Q: The target is a bacterial BFN domain-containing protein: MVDLEVVGIRLDQISQSPILLMKESGGSRHLALWIGAAEAASIAQARDGLTPPRPLTHDLLASVLVELGHPRPELVITEVVDGVWHGEMRLAGHTVTARPSDLVAVAVRLGATVTCPEELLEESGILLDESPQDEVERFKEFLDHVSPDDFED
The starting design is a 70-residue minibinder: SARRRVRRRIRRLIRRARRMAREYPEAAVTFLLFIEFLRDYESFLNERDVDELEEAFEKFLRRVEEADAQ
Where do they meet?

A: The binder's second and third helices cover a hydrophobic patch that includes target I9, F139, L143, V146, P148 and F151, bordered by the charged R10, R47, D48 and K140. All structures and binding outcomes here are computed, not measured. Each variant is compared with the reference, the best design so far.

Q: Take V to G at position 29, T to V at 30 and I to R at 35. Is predicted binding worse?

A: Yes, worse. In the binder's second helix, V30 settles against target F142, V146 and F151, which threonine only grazed, but G29 gives up most of valine's packing on A37, A41 and F151. R35 forms a salt bridge with target D48 while binder R39 loses its own, so the arginines may compete.

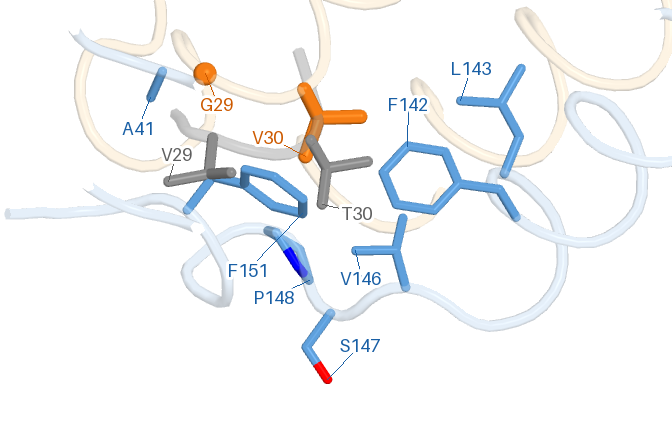
T to V at 30 and V to G at 29 near target A41, V146 and F151, with old side chains gray, new ones orange and target residues blue. Throughout, dashed lines are the polar contacts of just the one model drawn; some don't hold up in repeat predictions, and the text doesn't count them.

Q: What is the predicted net effect of T to S at 30, R to K at 39 and L to M at 53?

A: A large loss, with no reliable complex. Binder R39 paired with target D48, and L53, in the third helix, rested on K140. The changes look conservative, and those contacts don't explain the collapse.

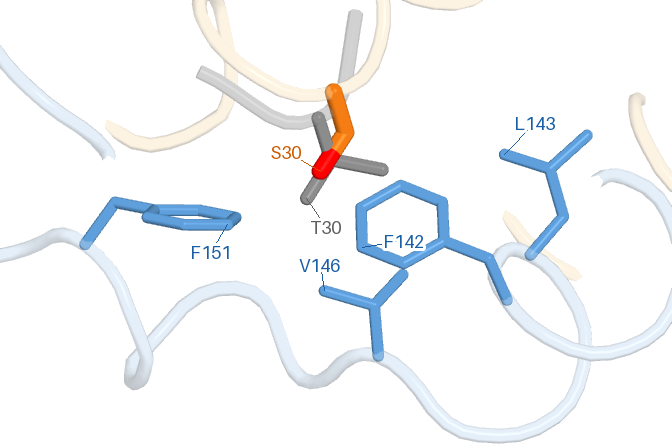
T to S at 30, near target F142, V146 and F151.

Q: True or false: V to G at 29, T to V at 30 and E to D at 36 weaken predicted binding.

A: False; it improves, and this becomes the reference. Binder V30 lies against target V146 and F151, while G29 again makes little contact. The shorter D36 keeps glutamate's salt bridge to target R47 and adds a hydrogen bond to the I9 backbone. The first two changes also appeared in the first variant, so the difference lies in gaining D36, keeping I35, or both.

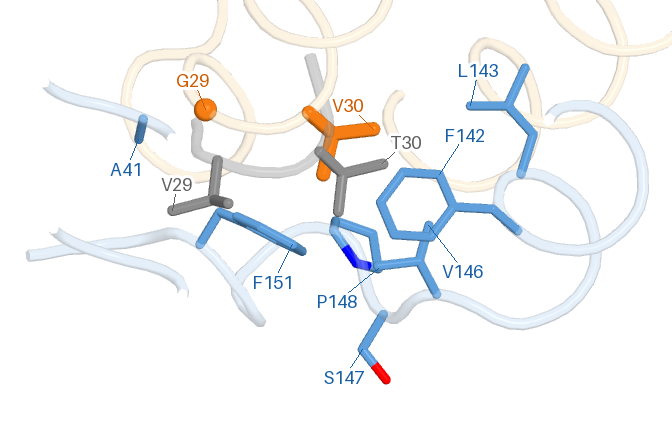
T to V at 30 and V to G at 29, near target A41, V146 and F151.

Q: Tell me what L to Y at 32 and I to R at 35 do to predicted affinity.

A: They lower it sharply, leaving the placement uncertain. Binder L32 lay against target Q45 and L50, and I35 against D48. Larger, more polar side chains may fit this edge poorly.

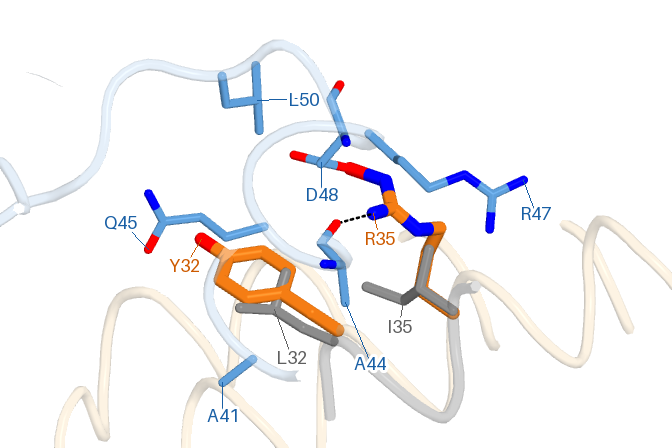
L to Y at 32 and I to R at 35, near target Q45, D48 and L50.

Q: Is predicted binding worse with those two changes plus D to H at 49?

A: Yes, far worse, again without a dependable pose. Binder D49, in the third helix, touched target V136. The other two changes were already enough to do this, so little is learned about histidine.

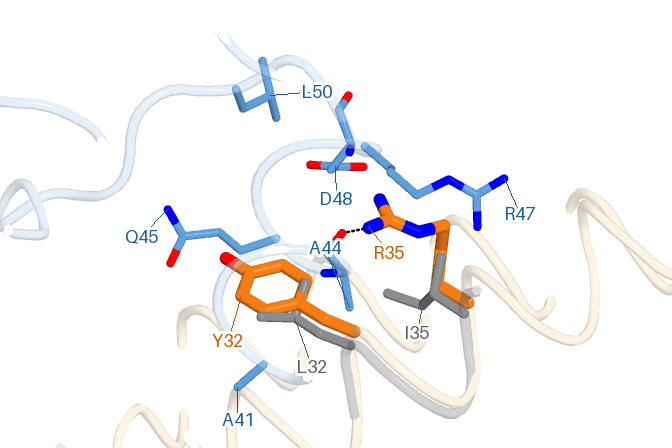
L to Y at 32 and I to R at 35, beside target Q45, D48 and L50.

Q: What net effect is expected from D to Y at 40, K to H at 59 and V to I at 64?

A: A large loss. Binder Y40 trades salt bridges with target R10 and R47 for packing on V7. In the third helix, position 59 still only brushes target D144, and 64 still meets P148. The bulky ring at 40 is the likeliest cause.

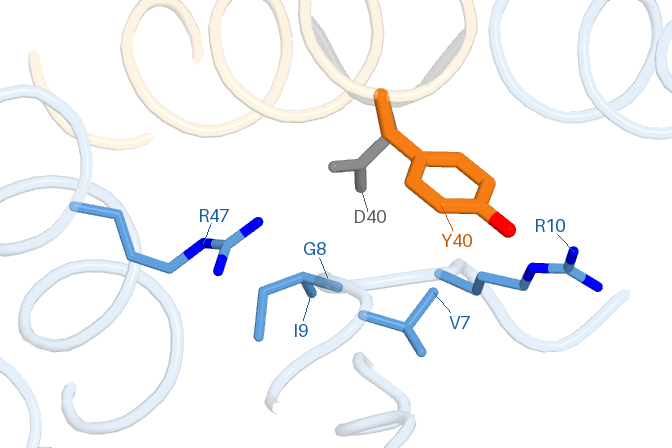
D to Y at 40, near target V7, R10 and R47.

Q: True or false: L to E at 32 and D to L at 36 reduce predicted binding.

A: True, greatly; no convincing complex emerges. Leucine cannot reproduce binder D36's bonds to target R47 and the I9 backbone, and E32 puts a charge where leucine met target L50. Either mismatch could be responsible.

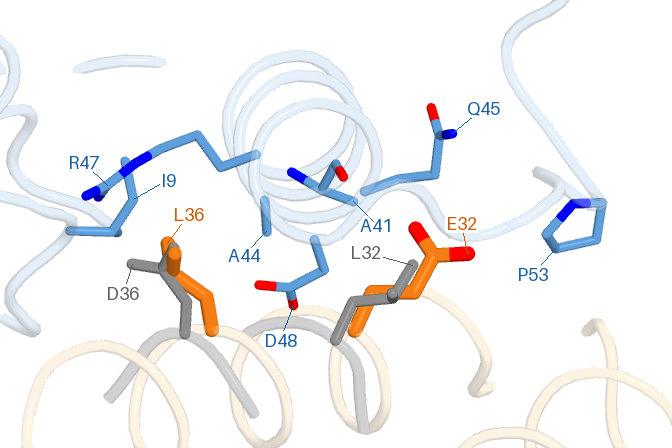
L to E at 32 and D to L at 36, near target I9, Q45 and R47.

Q: Tell me how F to H at 34, D to N at 36 and D to N at 40 affect modelled affinity.

A: It falls steeply, and the pose becomes unreliable. Histidine is more polar than binder F34, which covered target F139 and L143. The asparagines also remove the negative charges facing target R10 and R47, so both kinds of contact are at stake.

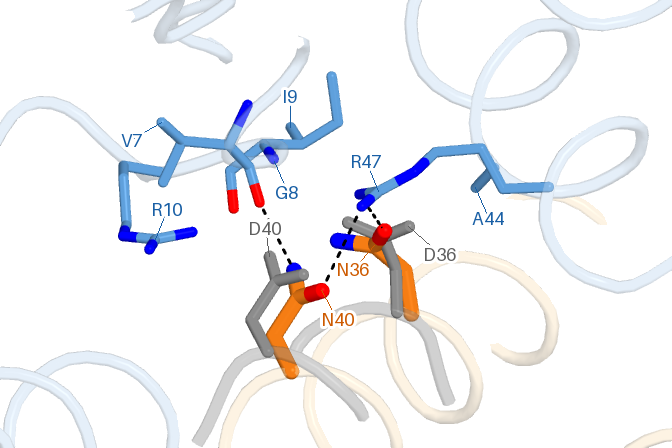
D to N at 36 and 40, near target I9, R10 and R47.

Q: Is binding predicted to be worse with R to S at 22, L to W at 33 and L to E at 53?

A: Yes, far worse, with no trustworthy placement. Binder L33 nestled among target I9, A40, F142 and F151, where tryptophan may be too large. E53 brings charge to a contact with target V136, and S22, in the first helix, lacks arginine's reach toward L50.

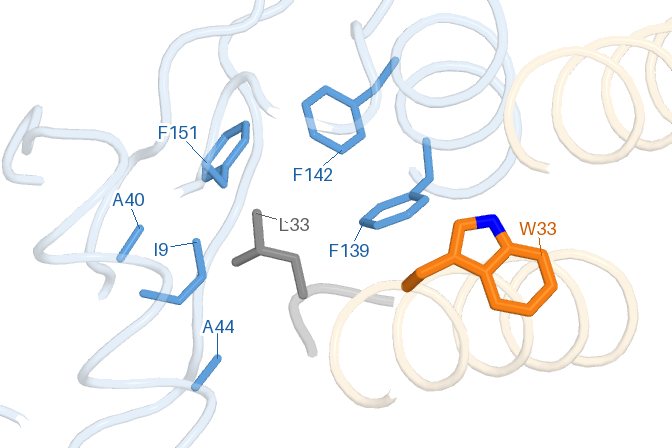
L to W at 33, overlaid on the reference pose near target I9, A40, F142 and F151.

Q: What is the predicted net effect of R to Q at 18, R to L at 39 and E to K at 52?

A: Essentially none, so the reference stays. Binder positions 18 and 39 lose their salt bridges to target D48 but still touch L50 and D48, respectively. In the third helix, 52 switches partners from target K140 to E137. These charge pairs seem negotiable, though gains and losses may cancel.

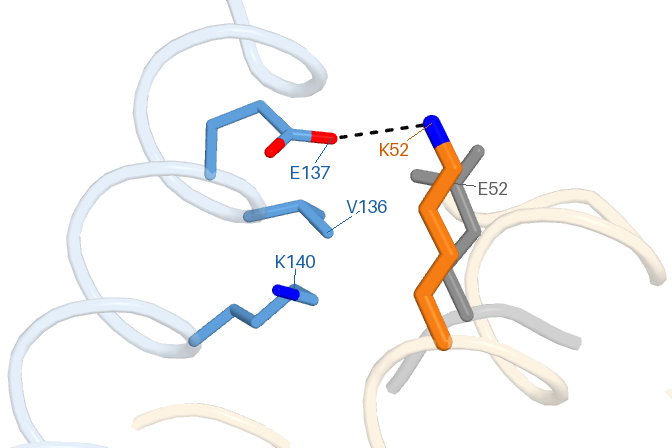
E to K at 52, near target E137 and K140.

Q: True or false: A to S at 27, F to A at 37 and F to Y at 60 weaken modelled binding.

A: True, by a wide margin. Binder F37 spanned target E135, V136 and F139, whereas alanine reaches only F139. Y60 keeps phenylalanine's contacts with target L143, V146 and P148, and S27 hydrogen-bonds to the P148 backbone. The missing ring at 37 probably costs most.

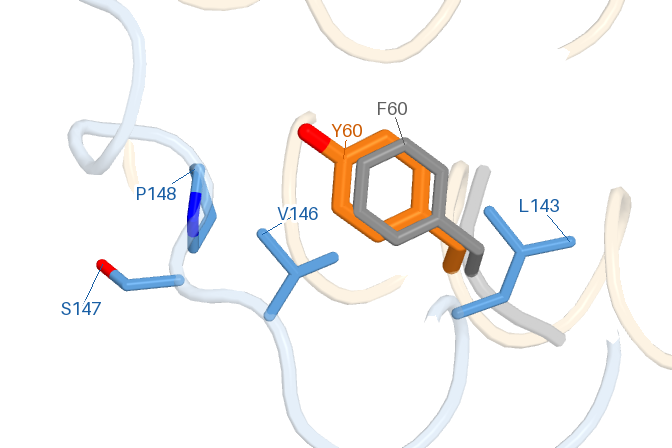
F to Y at 60, near target L143, V146 and P148.

Q: Tell me what A to K at 21 and L to R at 53 do to expected affinity.

A: They cut it sharply, and no pose is credible. Binder A21, in the first helix, hardly reached target L50, while L53 lay on V136. Arginine may suit that nonpolar contact poorly, especially near target K140.

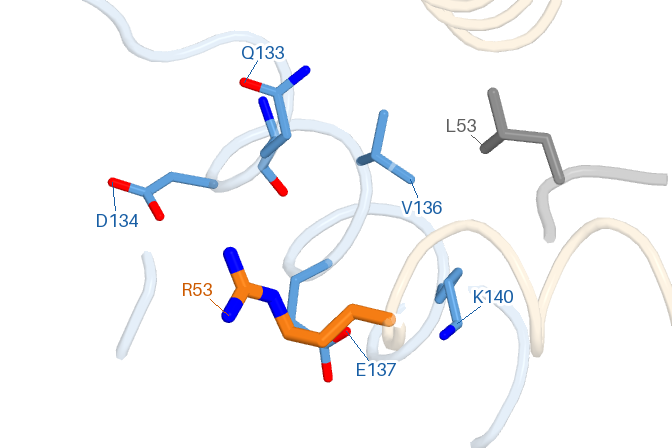
L to R at 53, overlaid on the reference pose near target V136, E137 and K140.

Q: Do R to E at 7 and Y to M at 41 make predicted binding worse?

A: No, it's better, and both changes enter the reference. In the second helix, M41 keeps contact with target P132 and E135 but gives up tyrosine's hydrogen bonds to R10 and E130. Binder position 7, in the first helix, has no lasting target contact either way. The contacts don't explain the gain.

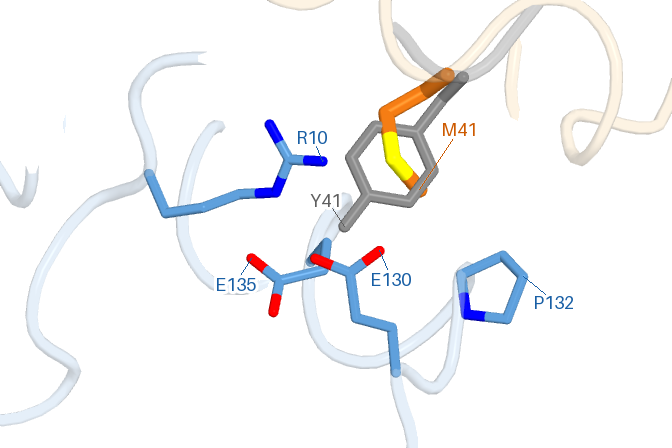
Y to M at 41, near target R10, E130, P132 and E135.

Q: What net effect is predicted for E to H at 26, A to V at 56 and F to R at 60?

A: A large loss. Binder R60 hydrogen-bonds to the backbone of target L143 and V146 but loses the ring's packing on L143 and P148, while binder R63 loses its bond to V146. H26 stays peripheral, and V56 still meets target K140 and L143. New hydrogen bonds apparently cannot replace the hydrophobic cover.

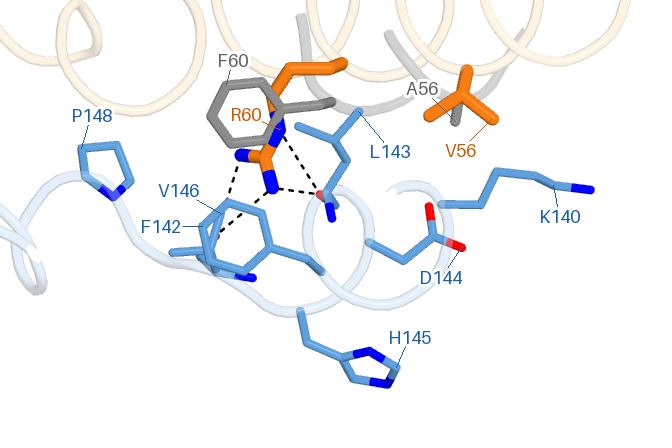
F to R at 60 and A to V at 56, near target K140, L143, V146 and P148.

Q: True or false: R to Y at 39, E to Q at 52 and R to F at 63 lower predicted affinity.

A: True, substantially. Binder Y39 and Q52 lose salt bridges to target D48 and K140. F63 touches target P148 but cannot donate arginine's hydrogen bonds to the L143 and V146 backbone. Losing those same salt bridges was tolerated earlier, which points toward 63.

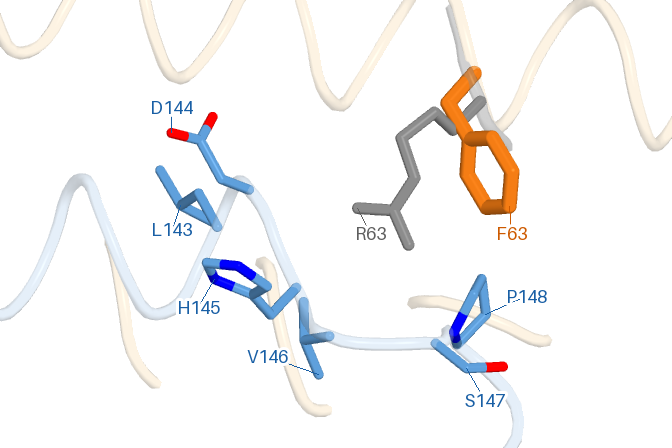
R to F at 63, near target L143, V146 and P148.

Q: Tell me how L to H at 33, F to I at 37 and L to I at 53 affect predicted affinity.

A: It drops greatly, with no reliable arrangement. H33 brings polarity to the pocket by target I9 and F151, while the isoleucines reshape the binder's contacts with V136 and F139. Any of these could disturb the hydrophobic center.

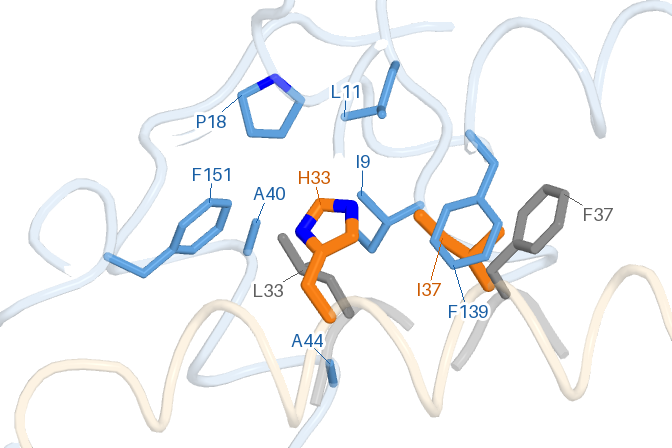
L to H at 33 and F to I at 37, near target I9, A40, F139 and F151.

Q: Is predicted binding worse with D to S at 40, D to H at 49 and K to R at 59?

A: No, it's better, and this becomes the reference. Binder S40 replaces salt bridges to target R10 and R47 with a hydrogen bond to R10, so charge is dispensable there. H49 keeps its hydrogen bond to target Q133 and contact with V136, and now also leans on Q133. R59 retains lysine's salt bridge to target D144. Closer packing may help, but no change is isolated.

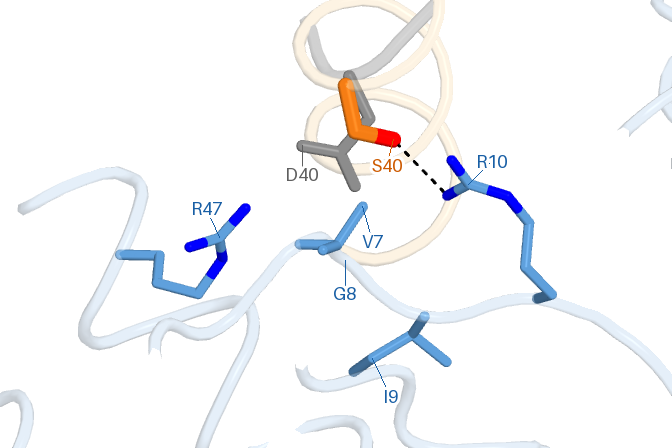
D to S at 40, near target R10 and R47.

Q: What is the expected net effect of L to F at 32, F to Y at 34 and E to D at 52?

A: A large loss, with the pose in doubt. Binder L32 fitted against target Q45, D48 and L50, where a ring may crowd. Y34 adds a hydroxyl by the nonpolar target F139 and L143, and the shorter D52 may miss Q133 and K140.

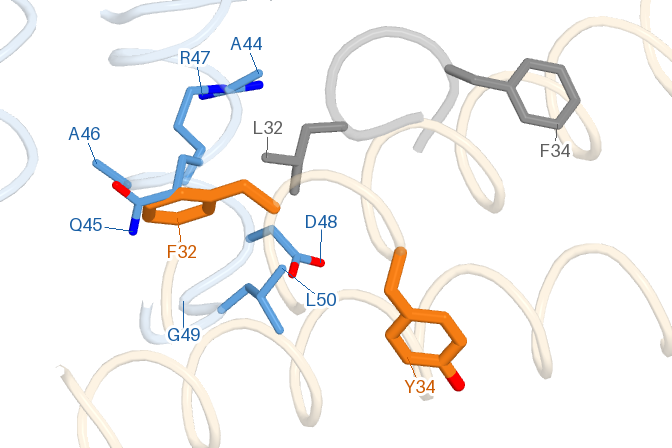
L to F at 32 and F to Y at 34, overlaid on the reference pose with target Q45, D48 and L50.

Q: Which design is best overall?

A: The one carrying E7, G29, V30, D36, S40, M41, H49 and R59. It is predicted to bind far better than the start, with a confidently modelled interface.
Its sequence is: SARRRVERRIRRLIRRARRMAREYPEAAGVFLLFIDFLRSMESFLNERHVDELEEAFERFLRRVEEADAQ

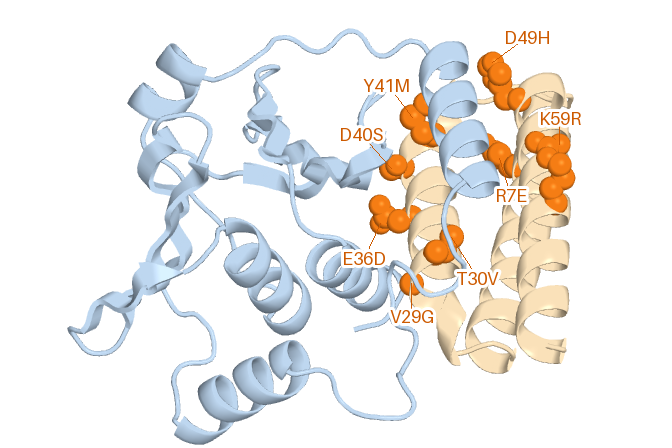
The final complex, with the target pale blue, the binder pale orange and side chains that differ from the start as orange spheres.

Q: What does this target want from a binder?

A: The predictions favor a close-fitting hydrophobic center: binder L33 by target I9 and F151, F34 and F37 on F139, L53 on V136, V30 by V146, and F60 across L143 and P148, with L32 at the L50 edge.

Around it, they favor binder D36 reaching target R47 and the I9 backbone, and R63 bonding to the backbone from L143 to V146. The best design also has a small polar side chain at 40, methionine at 41 and histidine at 49, while the charges at 18, 39 and 52 appear more adaptable.

They disfavor charge or extra bulk at 32 and 33, arginine at 35, a large ring at 40, charge at 53 or 60, and losing the rings at 34 and 37. Because changes came in groups, each single-position preference remains an inference.